# Editing a minibinder against the chromosome partition protein Smc

The target is the bacterial chromosome partition protein Smc.

Target sequence: MAEQARVLSVEVLEELRAALVLFKQEAAAALSSVALIIERVHVWLDQQERYWKQEIRKREQAVSEARLELQRRKLMQVLDRPPDTTEQEKALRRAQARLEEAERKLRAVKAWIVQWPRAVNEYRPSGQRLADFLEIEMPKLLAWMQGRIEALEAYLATQPPPSATPPASPPAECSSPPADLPS

Starting binder sequence: MKKLILKSIIELERDEDGKTLRLRQRFQLSEDIYYDISIEVNVDSPDQREIFEEAVEAALEAMAKLQS

In silico complex, binder last:
């Protein structure tokens, strides 16, 4: 029964085409998501650079103020003894540690501003190759599959009921695609 | 014929030592066949690792907000 085998083949082709349409949609969405991630990381790094530059200025001022307070405490004397500067020394150490943290963060951000575009450039050929396949080759394949499906459906609709002896081949089918079609 | 799965996944991976990070796209074609592409970065310090992970998480959060 060639007619039953052809009906199963149409259904298989329809299912395969539908799966490929979904894959194209998912892969295109994934490429768009990565492109968005690339841009958002760049923007976020620029925002972080501005933020940590501001934090450094604020923390430099805090160190300066802590030094002045320590200096003022050192000039105070009680009964010819040196004043207790323990709290002022601790405050200065804390302010210096916070400044050092901000300086480390800014150096890390600046390093990424240089490194991130390089990593993106190494990725770009792979992403572009997939994008080109999805936008150029897959539409050709999907259209060819749709045409094959429509031709087979039209041929089956013009055939007599299954009890008749079928012809050896369907009416002139359109040309086959290049050899890359899945079987 | 093997069943077609035809899915794609984006995730952040790190090596055991945390020195290499990958933003990986996996394209699963069937149960046994897949194709991976990735953006790979090497980190020289804990601060660089932390900054990159925060950047990626911020980007993923922004994307989730746009899709909701």
């Amino acid at each position: 029964m060639a007619e039953q085998a052809r009906v199963l083949s149409v259904e298989v082709l329809e299912e395969l085409r539908a799966a490929l349409v979904l894959f194209k949609q998912e892969a295109a969405a994934a490429l768009s998501s990565v492109a968005l991630i690339i841009e958002r990381v760049h923007v976020w790094l620029d925002q972080q650079e501005r933020y940590w530059k501001q934090e450094i200025r604020k923390r430099e001022q805090a160190v300066s103020e802590a030094r002045l307070e320590l200096q003022r405490r050192k000039l105070m004397q009680v009964l010819d003894r040196p004043p207790d500067t323990t709290e002022q020394e601790k405050a200065l150490r804390r302010a210096q540690a916070r400044l050092e943290e901000a300086e480390r963060k800014l150096r890390a951000v600046k390093a990424w501003i240089v490194q991130w575009p390089r990593a993106v450039n190494e990725y770009r050929p792979s992403g572009q190759r997939l994008a080109d396949f999805l936008e150029i080759e897959m539409p050709k394949l999907l259209a060819w599959m749709q045409g094959r499906i429509e031709a087979l459906e039209a041929y089956l609709a013009t055939q007599p009921p299954p009890s008749a002896t079928p012809p050896a081949s369907p009416p002139a089918e359109c040309s086959s695609p290049p050899a890359d079609l899945p079987s | 014929m093997k069943k077609l799965i035809l899915k794609s996944i984006i995730e952040l991976e790190r090596d055991e030592d945390g020195k290499t990070l990958r933003l990986r796209q996996r394209f699963q074609l069937s149960e046994d066949i897949y194709y991976d592409i990735s953006i790979e970065v090497n980190v020289d310090s804990p601060d660089q690792r932390e900054i990159f992970e925060e950047a990626v998480e911020a980007a993923l959060e922004a994307m989730a907000k746009l899709q909701s």

All structures and binding outcomes here are computed predictions rather than measurements.

1. E50A, in the binder's helix, is predicted to impair binding relative to the starting design. Glu50 forms a salt bridge with target Lys105, which alanine cannot do, and the variant has no reliable placement on the target. The charge pair probably helps anchor the helix, and Glu50 stays.

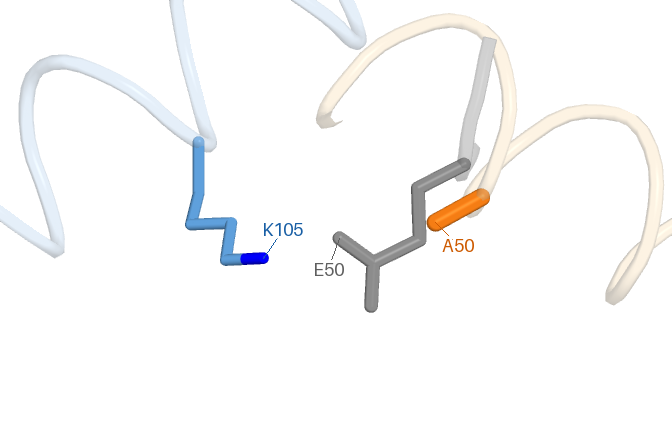
E50A beside target Lys105, with the old side chain gray, the new one orange and the target blue. These views use one predicted model apiece and draw its polar contacts as dashes; a bond that most other predictions lack is treated as absent in the text.

2. Q67P, at the helix's far end, gives a predicted loss and is dropped. Gln67 only grazes target Ser33, and proline makes no lasting contact. Binder Ala58 also loses its packing against target Trp44, so proline, which lacks a backbone hydrogen-bond donor, may disturb how the helix sits.

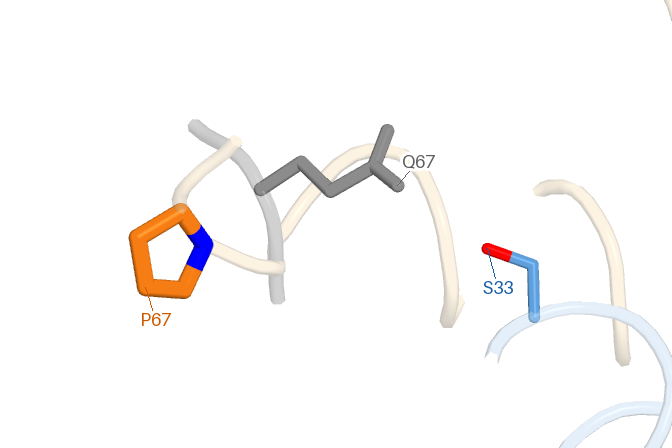
Q67P beside target Ser33.

3. F52A+A58V, both in the helix, brings a large predicted loss and is discarded. Phe52 lies against target Trp112 and Trp116, and Ala58 against target Trp44, whereas the variant cannot be placed with confidence. Alanine may leave a cavity, or valine may crowd its neighbor; the two effects cannot be separated.

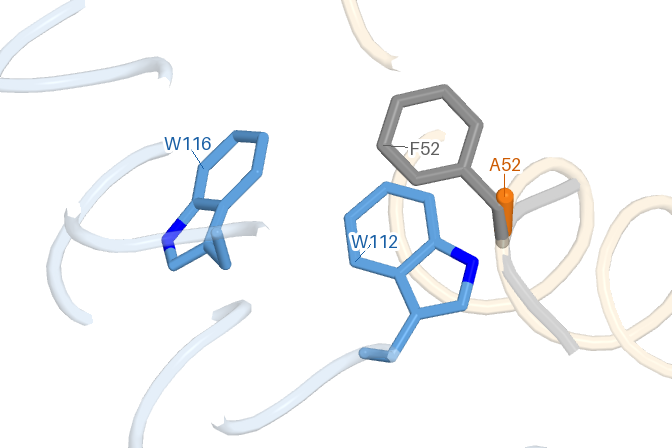
F52A with target Trp112 and Trp116.

4. D47W+M63H, toward opposite ends of the helix, is predicted to impair binding greatly. Asp47 forms salt bridges with target Arg104 and Lys105, while Met63 rests on target Ser33, Leu36 and Ile37. No dependable complex emerges after the edits. Losing the acid is a plausible cause, though histidine may contribute, and neither edit is kept.

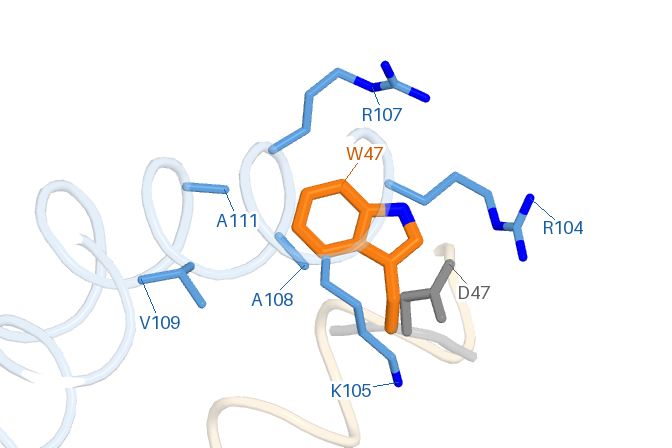
D47W, overlaid on the earlier pose, with target Arg104, Lys105 and nearby residues.

5. L23E, in the second strand, leaves predicted binding about the same. Leu23 only brushes target Ile37, and glutamate finds no steady partner. Changes elsewhere may offset one another: binder Leu4 gains target Leu16, for example, while binder Gln25 loses target Ala30 and Val34. The starting sequence remains the best design so far.

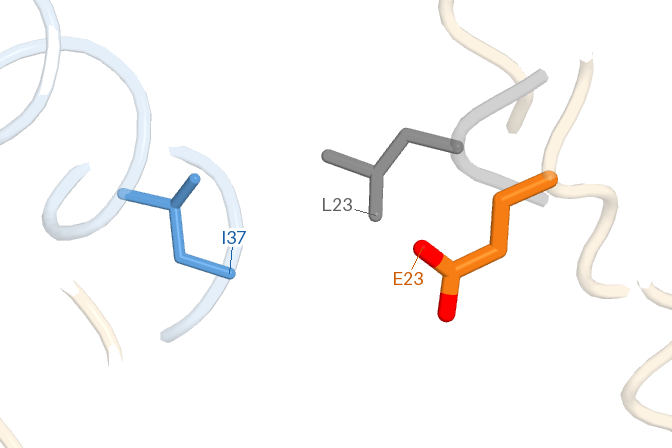
L23E beside target Ile37.

6. V43P+M63E, in the loop before the helix and in the helix itself, produces a large predicted gain. Pro43 lies against target Trp112, as valine did. Glu63 trades methionine's contacts with target Leu36 and Ile37 for a hydrogen bond to target Ser33 and a salt bridge with target Arg40. Binder Ile51 also gains packing against target Lys105 and Ala108. The new polar pairing is a likely explanation, although this variant alone cannot assign credit. Both edits enter the best design so far.

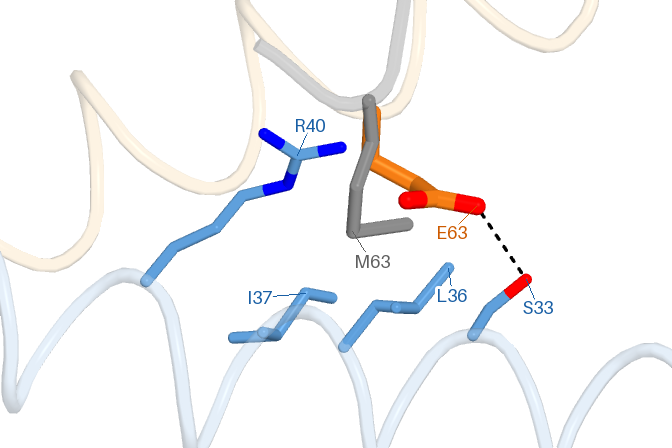
M63E with target Ser33, Leu36, Ile37 and Arg40.

7. E63M restores methionine in the helix while retaining Pro43, and the result is a large predicted loss. Methionine touches target Ser33 and Ile37, but the hydrogen bond and the salt bridge to target Arg40 disappear, along with binder Ile51's added contacts. This isolates Glu63 as important, probably because an acid complements the target's serine and arginine. Glu63 is retained.

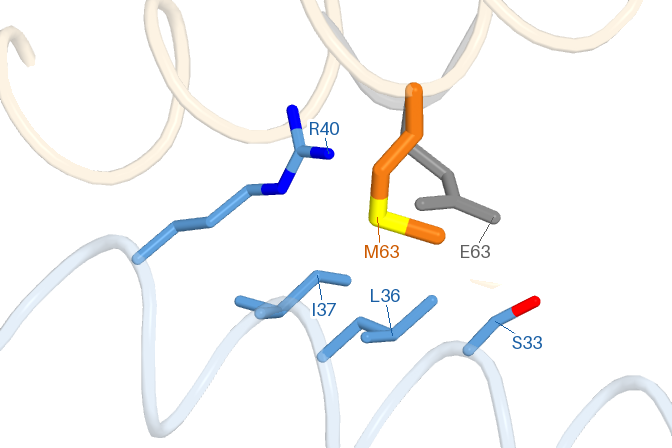
E63M with target Ser33, Leu36, Ile37 and Arg40.

8. E40D+V41I, in the third strand, is predicted to impair binding and is set aside. Either acid at binder position 40 scarcely reaches target Ala119, and Ile41 keeps valine's contacts with target Trp112 and Trp116. Binder Ile51, however, loses target Lys105 and Ala108. Isoleucine's extra carbon may nudge the surfaces apart, but neither edit is tested alone.

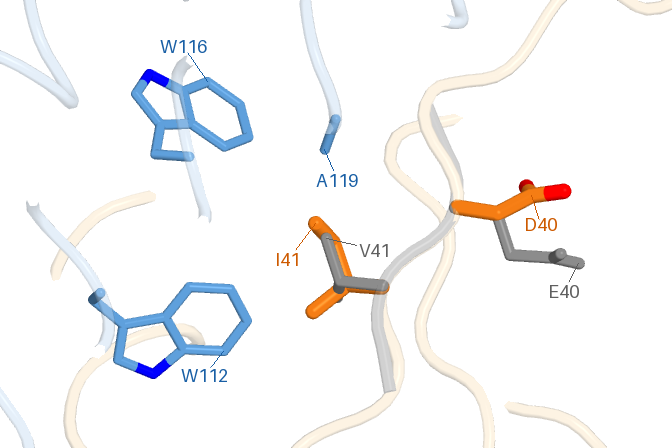
E40D+V41I with target Trp112, Trp116 and Ala119.

9. With A55F, in the middle of the helix, the predicted loss is large. Ala55 fits against target Val41 and Trp44, and the phenylalanine variant has no convincing bound arrangement. The site appears to have room for a methyl group but not a ring, so alanine stays.

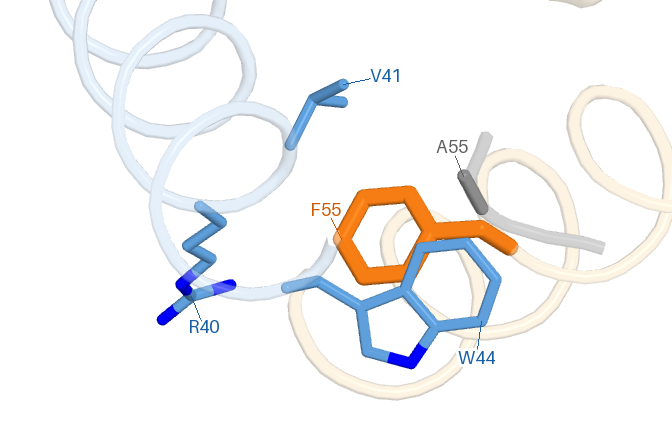
A55F with target Arg40, Val41 and Trp44.

10. L29V, in the second strand, makes no appreciable difference to predicted binding. The shorter valine gives up leucine's contact with target Phe23, while binder Gln67 gains a hydrogen bond to target Ser33. The leucine contact seems dispensable, but the edit offers no advantage and is not adopted.

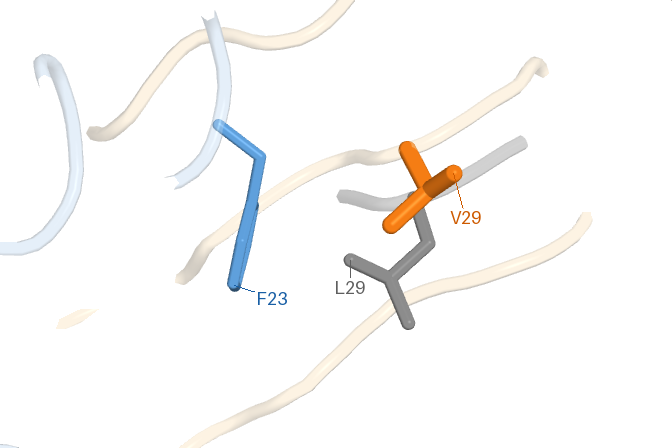
L29V beside target Phe23.

11. D47E+Q48G, at the start of the helix, causes a large predicted loss. Glu47 keeps the salt bridge to target Arg104 but loses the one to Lys105. Gly48 preserves a backbone hydrogen bond to target Trp112, yet lacks glutamine's packing against that residue and target Ala108. Either loss could matter, as could glycine's low helix propensity. Both edits are rejected.

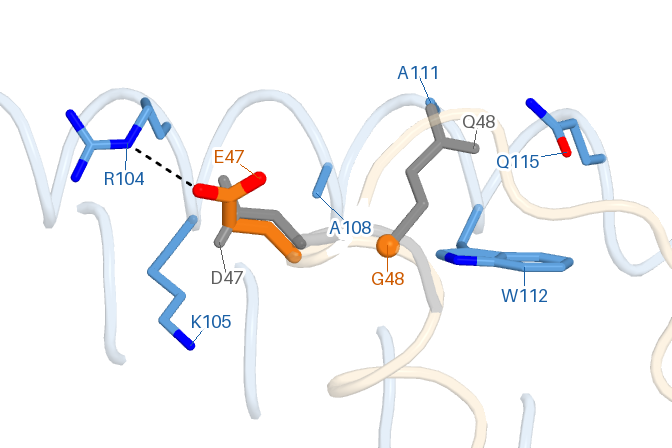
D47E+Q48G with target Arg104, Lys105, Ala108, Trp112 and their neighbors.

12. V41F, in the third strand, is predicted to impair binding severely. Binder Val41 nestles against target Trp112 and Trp116, and with phenylalanine the binding geometry becomes uncertain. Together with the earlier variant containing isoleucine, this suggests that valine already fills the available space. It is kept.

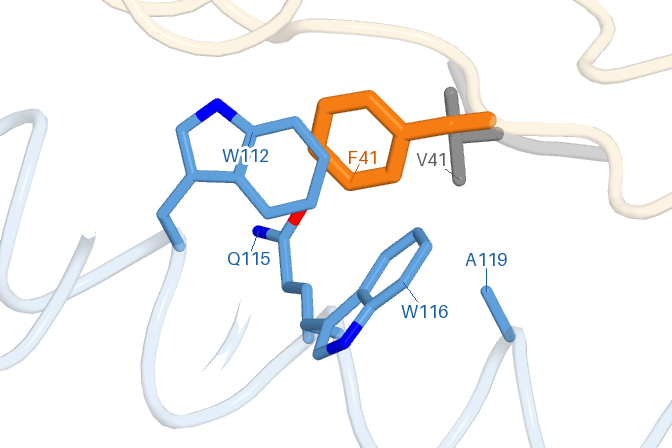
V41F with target Trp112, Gln115, Trp116 and Ala119.

13. F52I, in the helix, yields a predicted gain and joins the best design so far. Isoleucine meets target Trp112 and Trp116, just as phenylalanine did. Among the shifts elsewhere, binder Glu63 gains target Ile37, binder Gln67 bonds to target Ser33, and binder Ile10 moves from target Ile37 to Ala30. The local contacts do not explain the gain, though a more compact hydrophobic side chain may let the helix seat better.

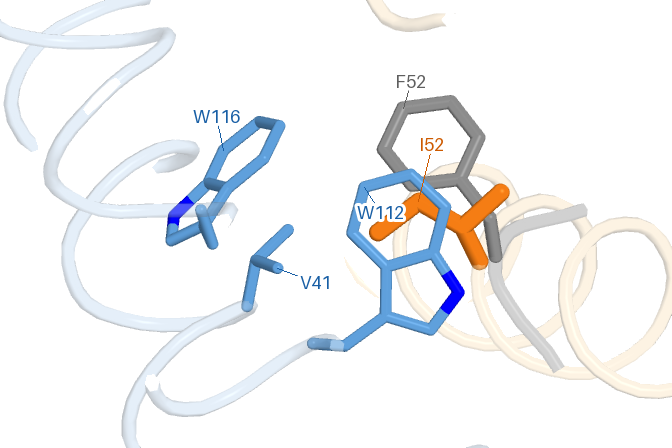
F52I with target Val41, Trp112 and Trp116.

14. Q48E, early in the helix, is predicted to be neutral and is not carried forward. Glutamate reproduces glutamine's packing against target Ala108 and Trp112, along with the backbone hydrogen bond to Trp112. The two side chains have nearly the same shape, which seems to matter more here than charge.

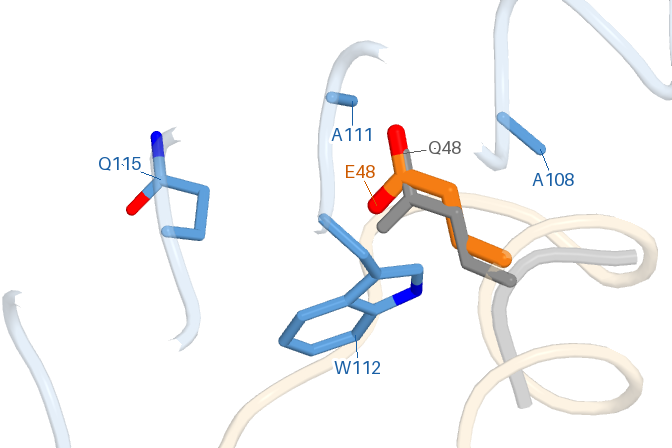
Q48E with target Ala108, Ala111, Trp112 and Gln115.

15. F27Y, in the second strand, leads to a large predicted loss. Phe27 sits among target Phe23, Ala27, Ala30 and Leu130, of which tyrosine retains only Phe23. Binder Met1 also loses target Leu16. This nonpolar pocket probably offers the added hydroxyl neither room nor a partner, and phenylalanine remains.

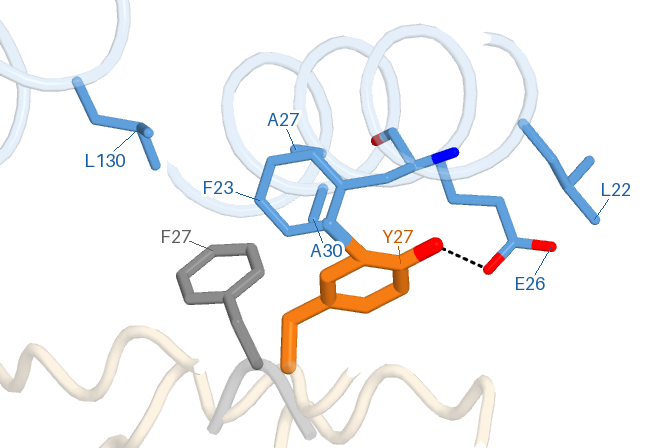
F27Y with target Phe23, Ala27, Ala30, Leu130 and nearby residues.

16. Q48I, near the helix's start, is predicted to impair binding sharply and is discarded. Gln48 lies along target Ala108 and Trp112, while the isoleucine variant gives no trustworthy complex. Given the glutamate and glycine variants, this position seems to suit a long polar side chain that does not branch near the backbone.

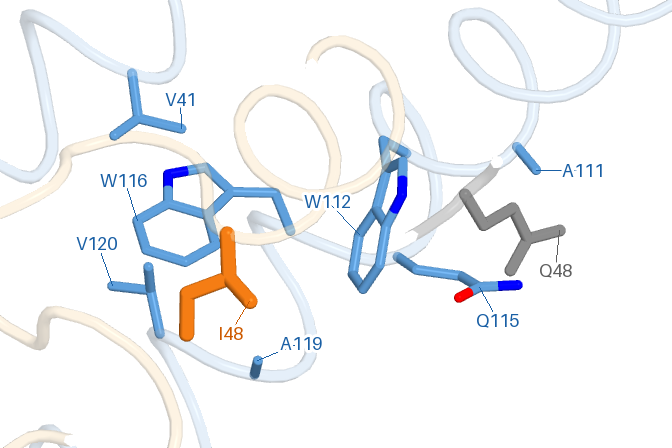
Q48I, overlaid on the earlier pose, with target residues including Ala111, Trp112 and Gln115.

17. Q25V+A59E, in the second strand and the helix, results in a large predicted loss. Gln25 touches target Val34 and hydrogen-bonds to target Tyr123, while Ala59 lies against target Ile37 and Arg40. The variant's own contacts cannot be modelled reliably. Valine cannot supply that hydrogen bond, and glutamate may be too large despite the nearby arginine. Either could be responsible, and neither is kept.

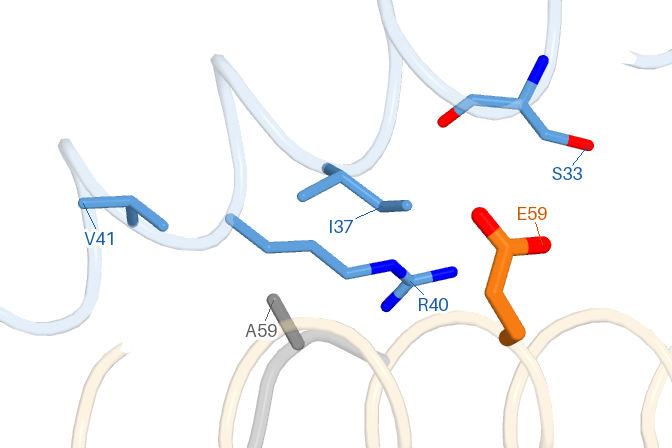
A59E, overlaid on the earlier pose, with target Ser33, Ile37, Arg40 and Val41.

18. L6F, in the first strand, leaves predicted binding essentially unchanged. Phenylalanine keeps leucine's contacts with target Ala19 and Phe23 and adds Leu20, while binder Met1 loses target Leu16. The site appears to accept extra bulk without rewarding it, so Leu6 stays.

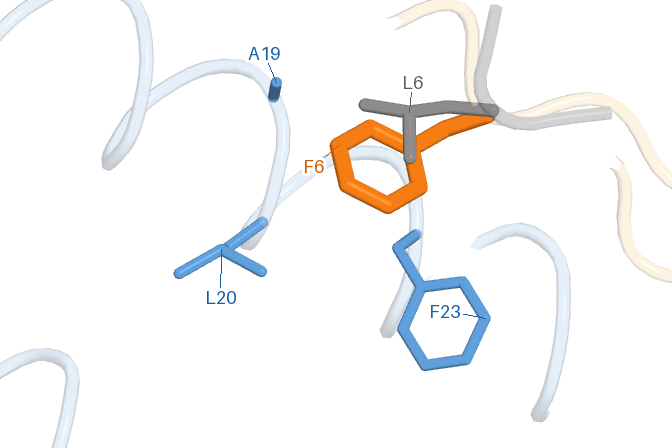
L6F with target Ala19, Leu20 and Phe23.

The best design overall carries V43P+F52I+M63E, with a confidently modelled interface and a large predicted gain over the start.

Final binder sequence: MKKLILKSIIELERDEDGKTLRLRQRFQLSEDIYYDISIEVNPDSPDQREIIEEAVEAALEAEAKLQS

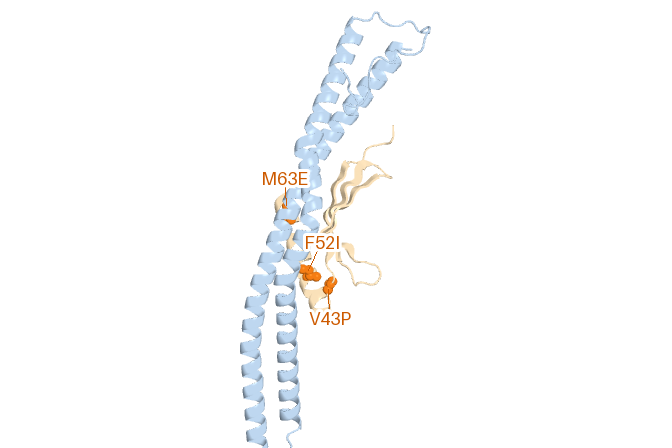
The final complex, with the target pale blue, the binder pale orange and the side chains of V43P+F52I+M63E as orange spheres.

Against this target, the predictions favor closely fitted hydrophobic side chains flanked by acids. Target Trp112 and Trp116 suit valine at binder position 41 and isoleucine at 52, supported by binder Ile39, Pro43 and Ile51. The pocket beside target Phe23 suits phenylalanine at binder position 27, and the surface by target Trp44 suits alanine at 55. Binder Asp47 and Glu50 pair with the target's Arg104 and Lys105 patch, and binder Glu63 pairs with target Arg40. Binder position 48 accepts glutamine or glutamate. Keeping binder Gln25, Ala58 and Ala59 also looks prudent, although that evidence comes from paired edits.

The predictions disfavor rings at binder positions 41 and 55, a hydroxyl on the ring at 27, isoleucine at 48, proline at 67 and removal of the paired acids. Binder positions 6, 23 and 29 tolerate the edits tried, with no predicted gain.